User: The target is a chromate resistance protein from a Chloroflexota bacterium, possibly just one domain.

Target sequence: MRWVTLEDVANTRMISGWLIKRFIDPEATFAFVPKGTDPATIEGNAFHVDGAGLSPKEGPLSRTYQVILDEYHLLEKNPPAFRELIDIYAAGSKNWLRFRNEPAIPLRELLPPDAPPESGGLVTALLGIRLTTTDDQERLRLAATVFDLLYNALRIRAERAANERSVPR

Starting minibinder: MSPFQKQLKKAAKQAVDLEEVTDIIEQIADNPDDAEGQNKKLIAELQEKGFTLEEIQDLVAQVAAFKAAEAQ

Modelled complex:
Amino acid sequence: MRWVTLEDVANTRMISGWLIKRFIDPEATFAFVPKGTDPATIEGNAFHVDGAGLSPKEGPLSRTYQVILDEYHLLEKNPPAFRELIDIYAAGSKNWLRFRNEPAIPLRELLPPDAPPESGGLVTALLGIRLTTTDDQERLRLAATVFDLLYNALRIRAERAANERSVPR
Amino acid sequence: MSPFQKQLKKAAKQAVDLEEVTDIIEQIADNPDDAEGQNKKLIAELQEKGFTLEEIQDLVAQVAAFKAAEAQ
Repeated sequence: MRWVTLEDVANTRMISGWLIKRFIDPEATFAFVPKGTDPATIEGNAFHVDGAGLSPKEGPLSRTYQVILDEYHLLEKNPPAFRELIDIYAAGSKNWLRFRNEPAIPLRELLPPDAPPESGGLVTALLGIRLTTTDDQERLRLAATVFDLLYNALRIRAERAANERSVPR
Repeated sequence: MSPFQKQLKKAAKQAVDLEEVTDIIEQIADNPDDAEGQNKKLIAELQEKGFTLEEIQDLVAQVAAFKAAEAQ
């Protein structure tokens, strides 16, 4: 299906695009519209557009990727490694504005003290995508590769660990 | 849209990414002691989008109150 979001893709649309393409609609294609576009004029499924069905509806801290997780029950449907990836992203993204705006501050000081070890690398890679290209199709494609590789590693390692626990000693 | 997002849209004087604005407000709310550093730059960014200092302070207070309630 056609999925539509705001142009100038940032981190939350990068993860949203990955969720859509890999877990919701493998036939997804993406299109981009300017800020202020009325969702009623959009052909396709809008997300991260003011007033769209897949946009924040509750309190001030809700984000579009969380609405997608809830509406499609993705945390319930997927193995624990999926929640682990979401937690890695959330911890890494907590101070992303300072990470973007204050390059003299070491990233370690901007992460939560108990952030997963992968969090700094993930958000650095996502910033790198944004600095390397302004093409929103490329931003989504590159981000999907980063998320795929991280998720696959988390999932496969968890499966191997479970097999080791099930082997008699 | 949530009541908070409707308030953001009403205060902005141009088309904005409402989630980006929310991120800015949250960053200010999380760092109340950073008056001369990053918060000054973030406040200026919101003012360029058409928010008054009074509106920014109110929005920051709302986010701070919401986060305090969630922590309970």

Reply: Every structure and binding outcome here is computed rather than measured.

User: What does T to M at binder position 22 do?

Reply: Predicted binding is stronger. In the binder's second helix, T22 touches only the target's R63. The longer, flexible M22 also reaches target P56 and P60, and its backbone hydrogen-bonds to R63. Covering those nonpolar proline rings probably helps. This variant becomes the parent.

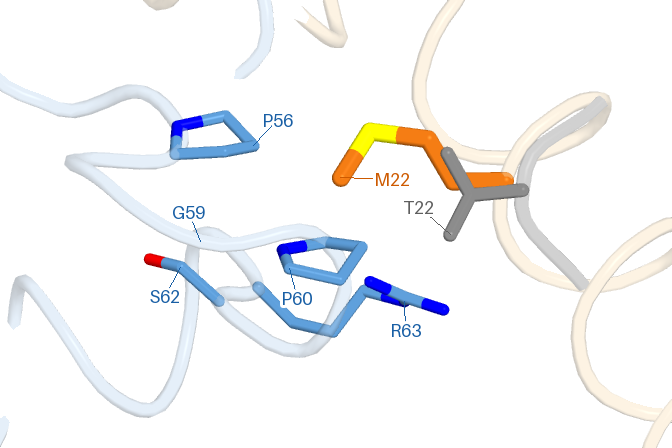
T to M at position 22 near target P56, P60 and R63, with the old side chain gray, the new orange and target residues blue. Dashes in these pictures mark polar contacts in a single prediction; the description keeps to bonds found in a majority of the models.

User: What about F to Y at position 4, Q to K at 5, D to E at 17 and E to D at 36?

Reply: Predicted binding is much weaker, with no reliable placement. In the parent, first-helix F4 and Q5 meet target P60, P56 and K57, while loop residue D17 forms a salt bridge with target R13 and a hydrogen bond with H48. Glutamate may overreach there, but no edit is isolated.

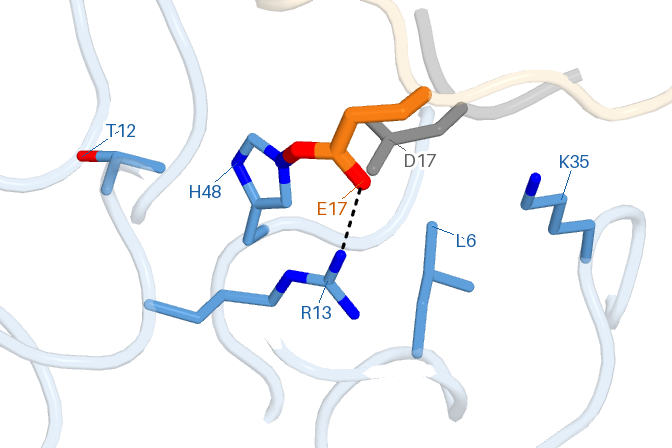
D to E at position 17, with target L6, R13 and H48.

User: And E to D at position 19, D to A at 23 and L to T at 42?

Reply: This variant comes out far behind in the prediction, its position uncertain. The parent's second helix uses E19 to hydrogen-bond with target H48 and T64, and D23 to pair with target R63. Aspartate may fall short of the former, and alanine cannot form a salt bridge.

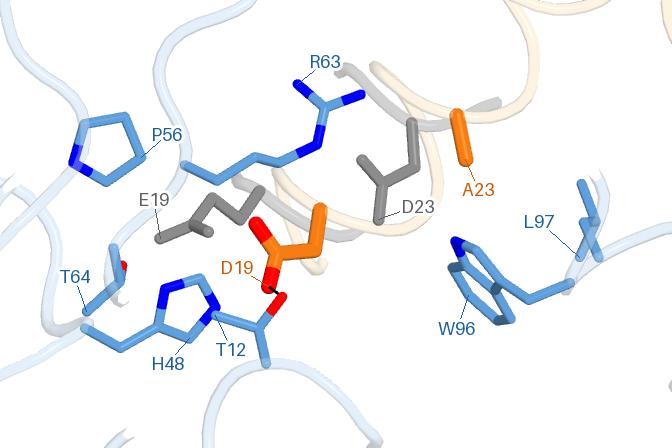
E to D at position 19 and D to A at 23, with target H48, R63 and T64.

User: How about Q to E at position 5, D to S at 17, M to P at 22 and I to V at 24?

Reply: It is predicted to bind far more weakly. The binder shifts: E5 loses its grip, S17 trades target R13 and H48 for the backbone of D8, and P22 only grazes the target. Proline may also distort the helix. V24 still touches target L97.

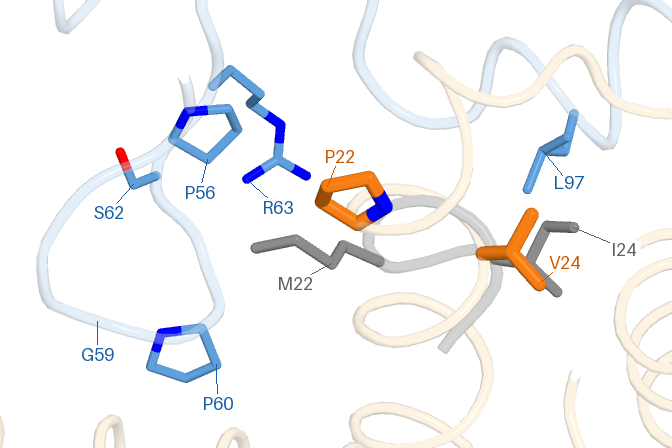
M to P at position 22 and I to V at 24, with target P60, R63 and L97.

User: What of S to N at position 2, E to L at 19, E to N at 26 and E to D at 36?

Reply: Predicted binding is greatly reduced, and no dependable complex emerges. Leucine cannot make E19's side-chain hydrogen bonds, and neutral asparagine cannot keep E26's salt bridge from the second helix to target R63. Either loss could matter.

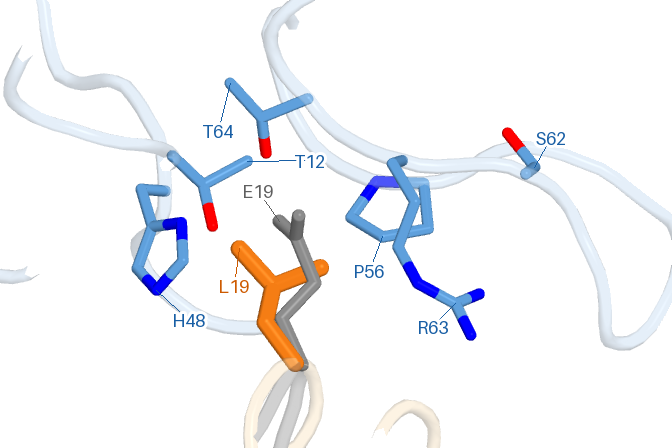
E to L at position 19, overlaid on the parent's pose, with target H48 and T64.

User: Suppose we take M to L at position 22, Q to M at 27 and F to R at 66?

Reply: The variant falls far behind in the prediction. Branched L22 loses target P56 and the hydrogen bond to R63. M27 touches target N95 without glutamine's hydrogen bond. In the fourth helix, R66 loses target G59 and brings charge against nonpolar P60 and L61, plausibly a poor match.

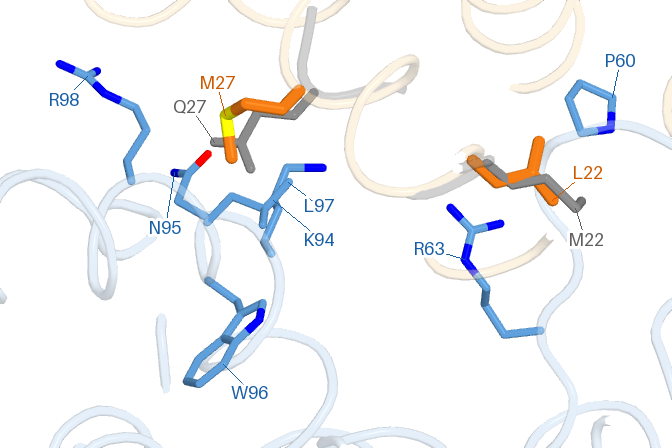
M to L at position 22 and Q to M at 27, with target P60, R63 and N95.

User: And S to H at position 2, F to D at 4, E to Q at 19 and Q to Y at 38?

Reply: Predicted binding is much weaker. Q19 still hydrogen-bonds to target H48 and T64, and Y38, in a loop, adds target I105. However, D4 gives up the aromatic contact with target P60, H2 only brushes the target, and M22 loses target P56. Loosening around those prolines may be the cost.

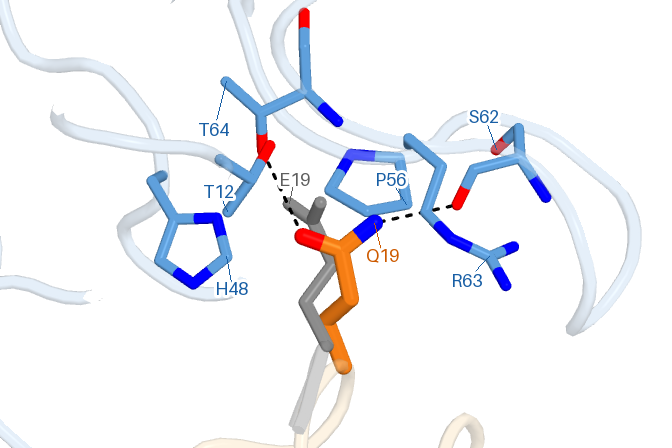
E to Q at position 19, with target H48, S62 and T64.

User: What happens with S to H at position 2, E to Y at 20 and I to W at 24?

Reply: Predicted binding drops sharply, leaving the placement unresolved. In the parent's second helix, E20 skims target K35 and I24 rests against target L97. Bulky aromatic rings may not fit there, though H2 could also contribute.

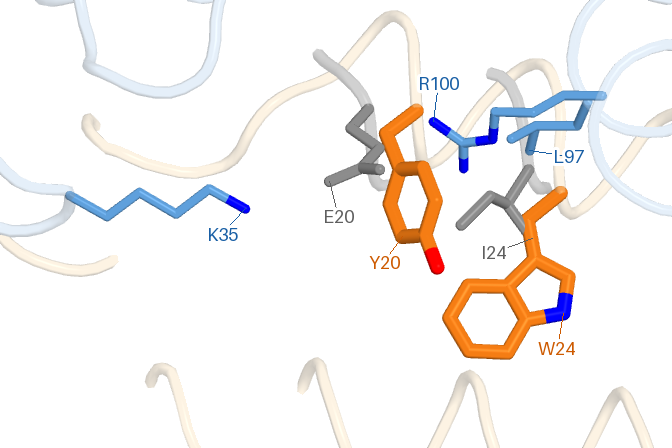
E to Y at position 20 and I to W at 24, with target K35, L97 and R100.

User: How about L to F at position 18, E to I at 19, E to P at 36 and K to E at 67?

Reply: It is predicted to bind much more weakly, with no trustworthy pose. E67 would remove a possible repulsion from target K94, but isoleucine forfeits E19's polar bonds, and phenylalanine may crowd target D50, which L18 touches.

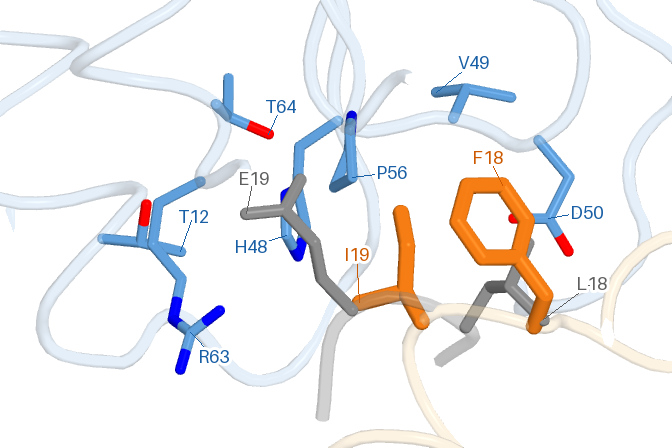
L to F at position 18 and E to I at 19, with target H48, D50 and T64.

User: What about E to Q at position 26, E to Y at 36, Q to Y at 38 and K to L at 41?

Reply: Predicted binding is essentially unchanged, so the parent stays. Y36, in a formerly idle loop position, reaches target I105 and E109, and Y38 adds hydrogen bonds to target L97 and N101. Meanwhile, Q26 reduces the salt bridge with target R63 to a hydrogen bond, and L41 loses the one with target E102. Gains and losses may cancel.

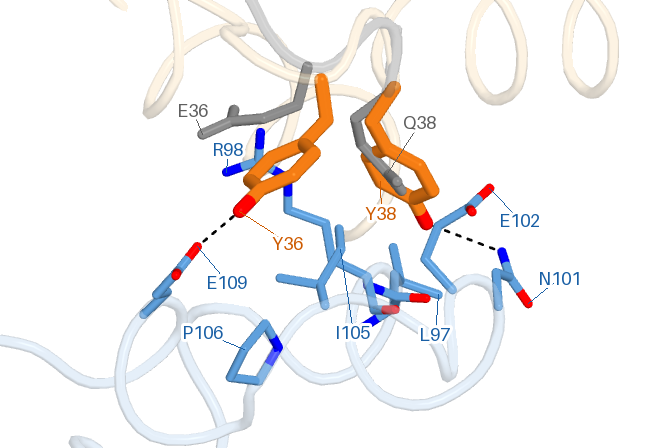
E to Y at position 36 and Q to Y at 38, with target N101, I105 and E109.

User: And V to D at position 16, L to V at 18 and L to I at 42?

Reply: This comes out far behind in the prediction, without a credible placement. The parent's V16 and L18 lie by target D50, so aspartate might be repelled and valine might fall short. Third-helix L42 hardly meets the target.

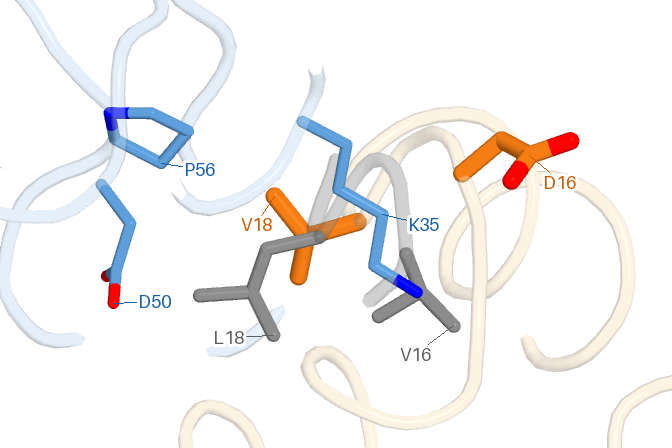
V to D at position 16 and L to V at 18, with target K35 and D50.

User: What of Q to E at position 5, M to L at 22 and K to I at 41?

Reply: Predicted binding is greatly reduced. E5 loses its hydrogen bonds to the target backbone at P56 and K57, probably because it lacks glutamine's donor group. L22 loses target P60 and the hydrogen bond to R63, and third-helix I41 drops the salt bridge with target E102.

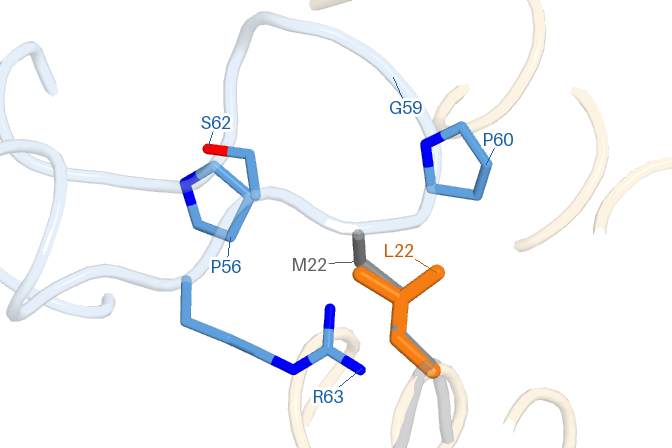
M to L at position 22, with target P56, P60 and R63.

User: What does Q to M at position 27 do alone?

Reply: Predicted binding stays about the same. This second-helix residue still touches target N95 and L97, but loses R98 and the hydrogen bond to N95, which therefore seems dispensable. The parent stays.

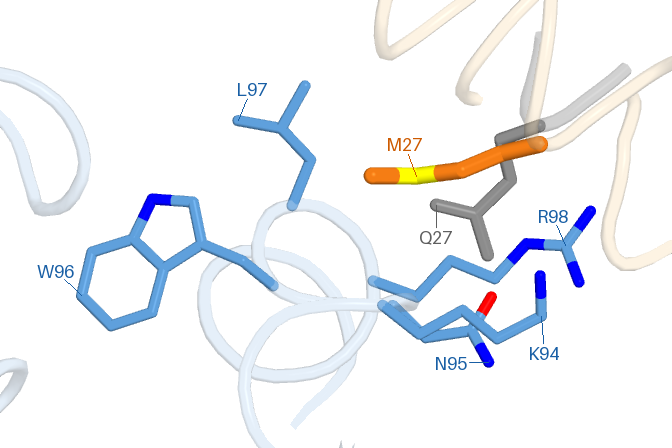
Q to M at position 27, with target N95, L97 and R98.

User: How about V to F at position 16, M to R at 22, E to K at 36 and D to N at 58?

Reply: Predicted binding is weaker. K36 gains a salt bridge with target E109, while F16 and N58 make little or no contact. R22 hydrogen-bonds to the target backbone at K57, G59 and P60, but sits near the target's positive R63, and repulsion may outweigh those gains.

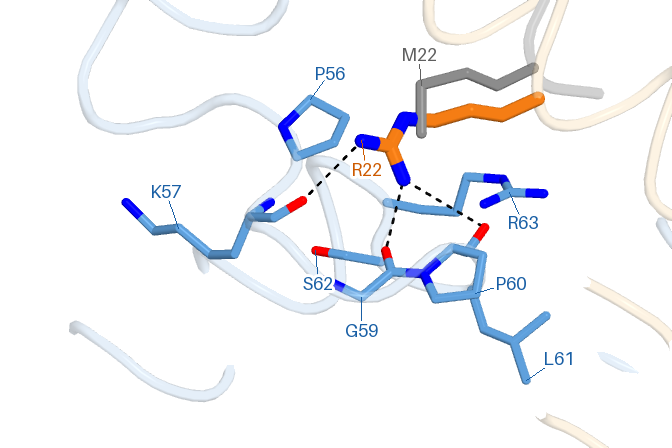
M to R at position 22, with target K57, G59, P60 and R63.

User: And A to P at position 15, D to N at 58 and F to Y at 66?

Reply: This variant is predicted to bind more tightly and becomes the parent. The contacts do not explain why: P15 touches target K35 as alanine does, Y66 keeps target G59, P60 and L61, and N58 makes no lasting contact. Proline might stiffen its loop, but no edit is isolated.

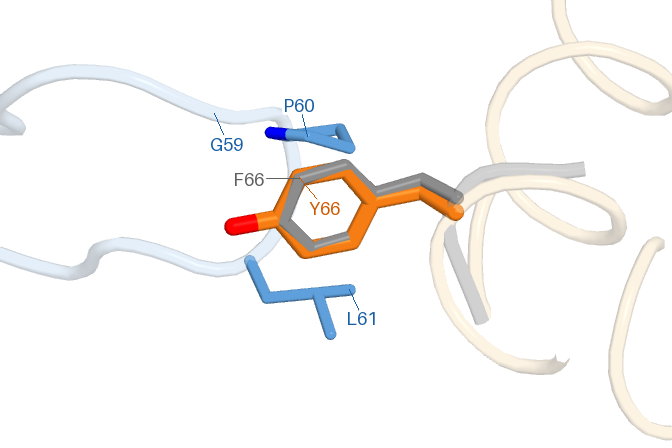
F to Y at position 66, with target G59, P60 and L61.

User: What about M to Y at position 1, E to I at 19, E to L at 20 and E to D at 45?

Reply: Predicted binding is far weaker, and the binder's location is uncertain. Isoleucine again removes E19's polar bonds. In the parent's third helix, E45 pairs with target R100 and hydrogen-bonds to N101, which the shorter aspartate may not reach.

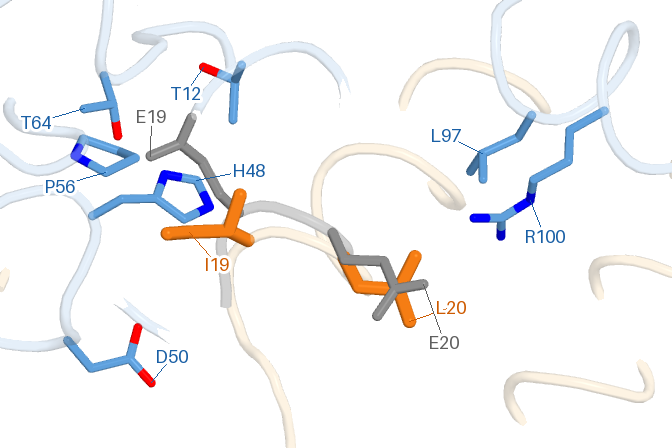
E to I at position 19 and E to L at 20, with target H48, T64 and R100.

User: And P to K at position 3, F to M at 4 and E to R at 19?

Reply: It comes out far behind in the prediction, with no convincing pose. Methionine replaces the ring lying against target P60, and arginine puts a long, positive side chain where E19 fits among target H48, R63 and T64, a likely mismatch.

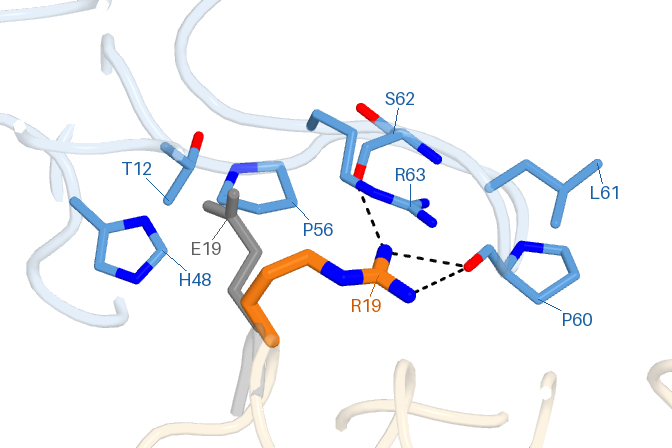
E to R at position 19, with target H48, P56 and R63.

User: What about Q to E at position 14, Q to M at 27, E to K at 36 and Q to Y at 38?

Reply: Predicted binding is improved, making this the parent. K36 forms a salt bridge with target E109, while Y38 hydrogen-bonds to E109 and lies against target R98 and I105. M27 adds target W96, and E14 stays out of contact. Binder E45 loses its salt bridge with target R100. Since M27 alone changes little in the earlier parent, loop residues 36 and 38 are plausible contributors, though neither is isolated.

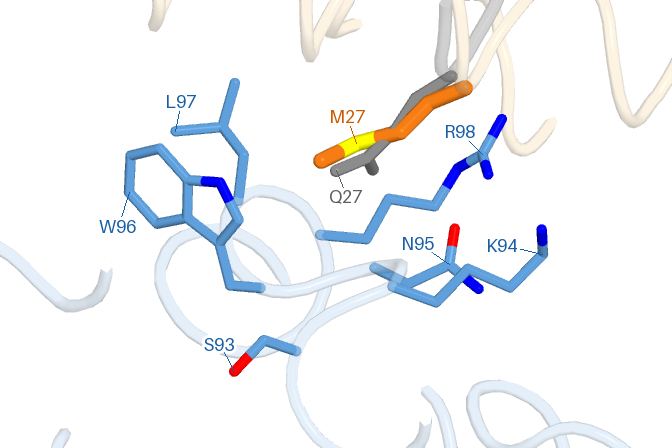
Q to M at position 27, with target N95, W96 and L97.

User: Which design is best overall?

Reply: That last variant, with far stronger predicted binding than the start and a confidently modelled interface. It carries E14, P15, M22, M27, K36, Y38, N58 and Y66.

Final sequence: MSPFQKQLKKAAKEPVDLEEVMDIIEMIADNPDDAKGYNKKLIAELQEKGFTLEEIQNLVAQVAAYKAAEAQ

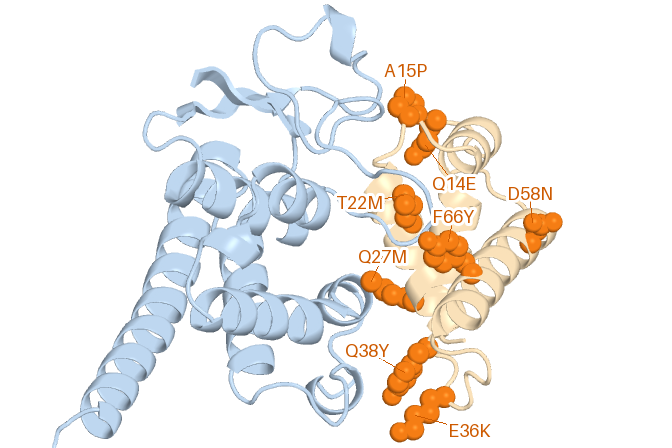
The final complex, with the target pale blue, the binder pale orange and side chains that differ from the start as orange spheres.

User: What does this target want from a binder?

Reply: The predictions favor an acidic face on and just before the second helix: binder D17 against target R13 and H48, E19 against H48 and T64, and D23 and E26 against R63. Every variant replacing E19 falls far behind, though always alongside other edits.

They also favor nonpolar cover for the target loop from P56 to L61. Methionine at binder position 22 is the only isolated gain, flanked by aromatic rings at 4 and 66 and Q5's hydrogen bonds to the target backbone. Elsewhere, binder K36 and Y38 suit target E109 and I105, and position 27 accepts glutamine or methionine.

With the caution that these edits come in groups, the predictions argue against leucine, proline or arginine at binder position 22, charge at 4, 5 or 66, bulky rings at 20 and 24, and changing the length or charge of D17 and E19.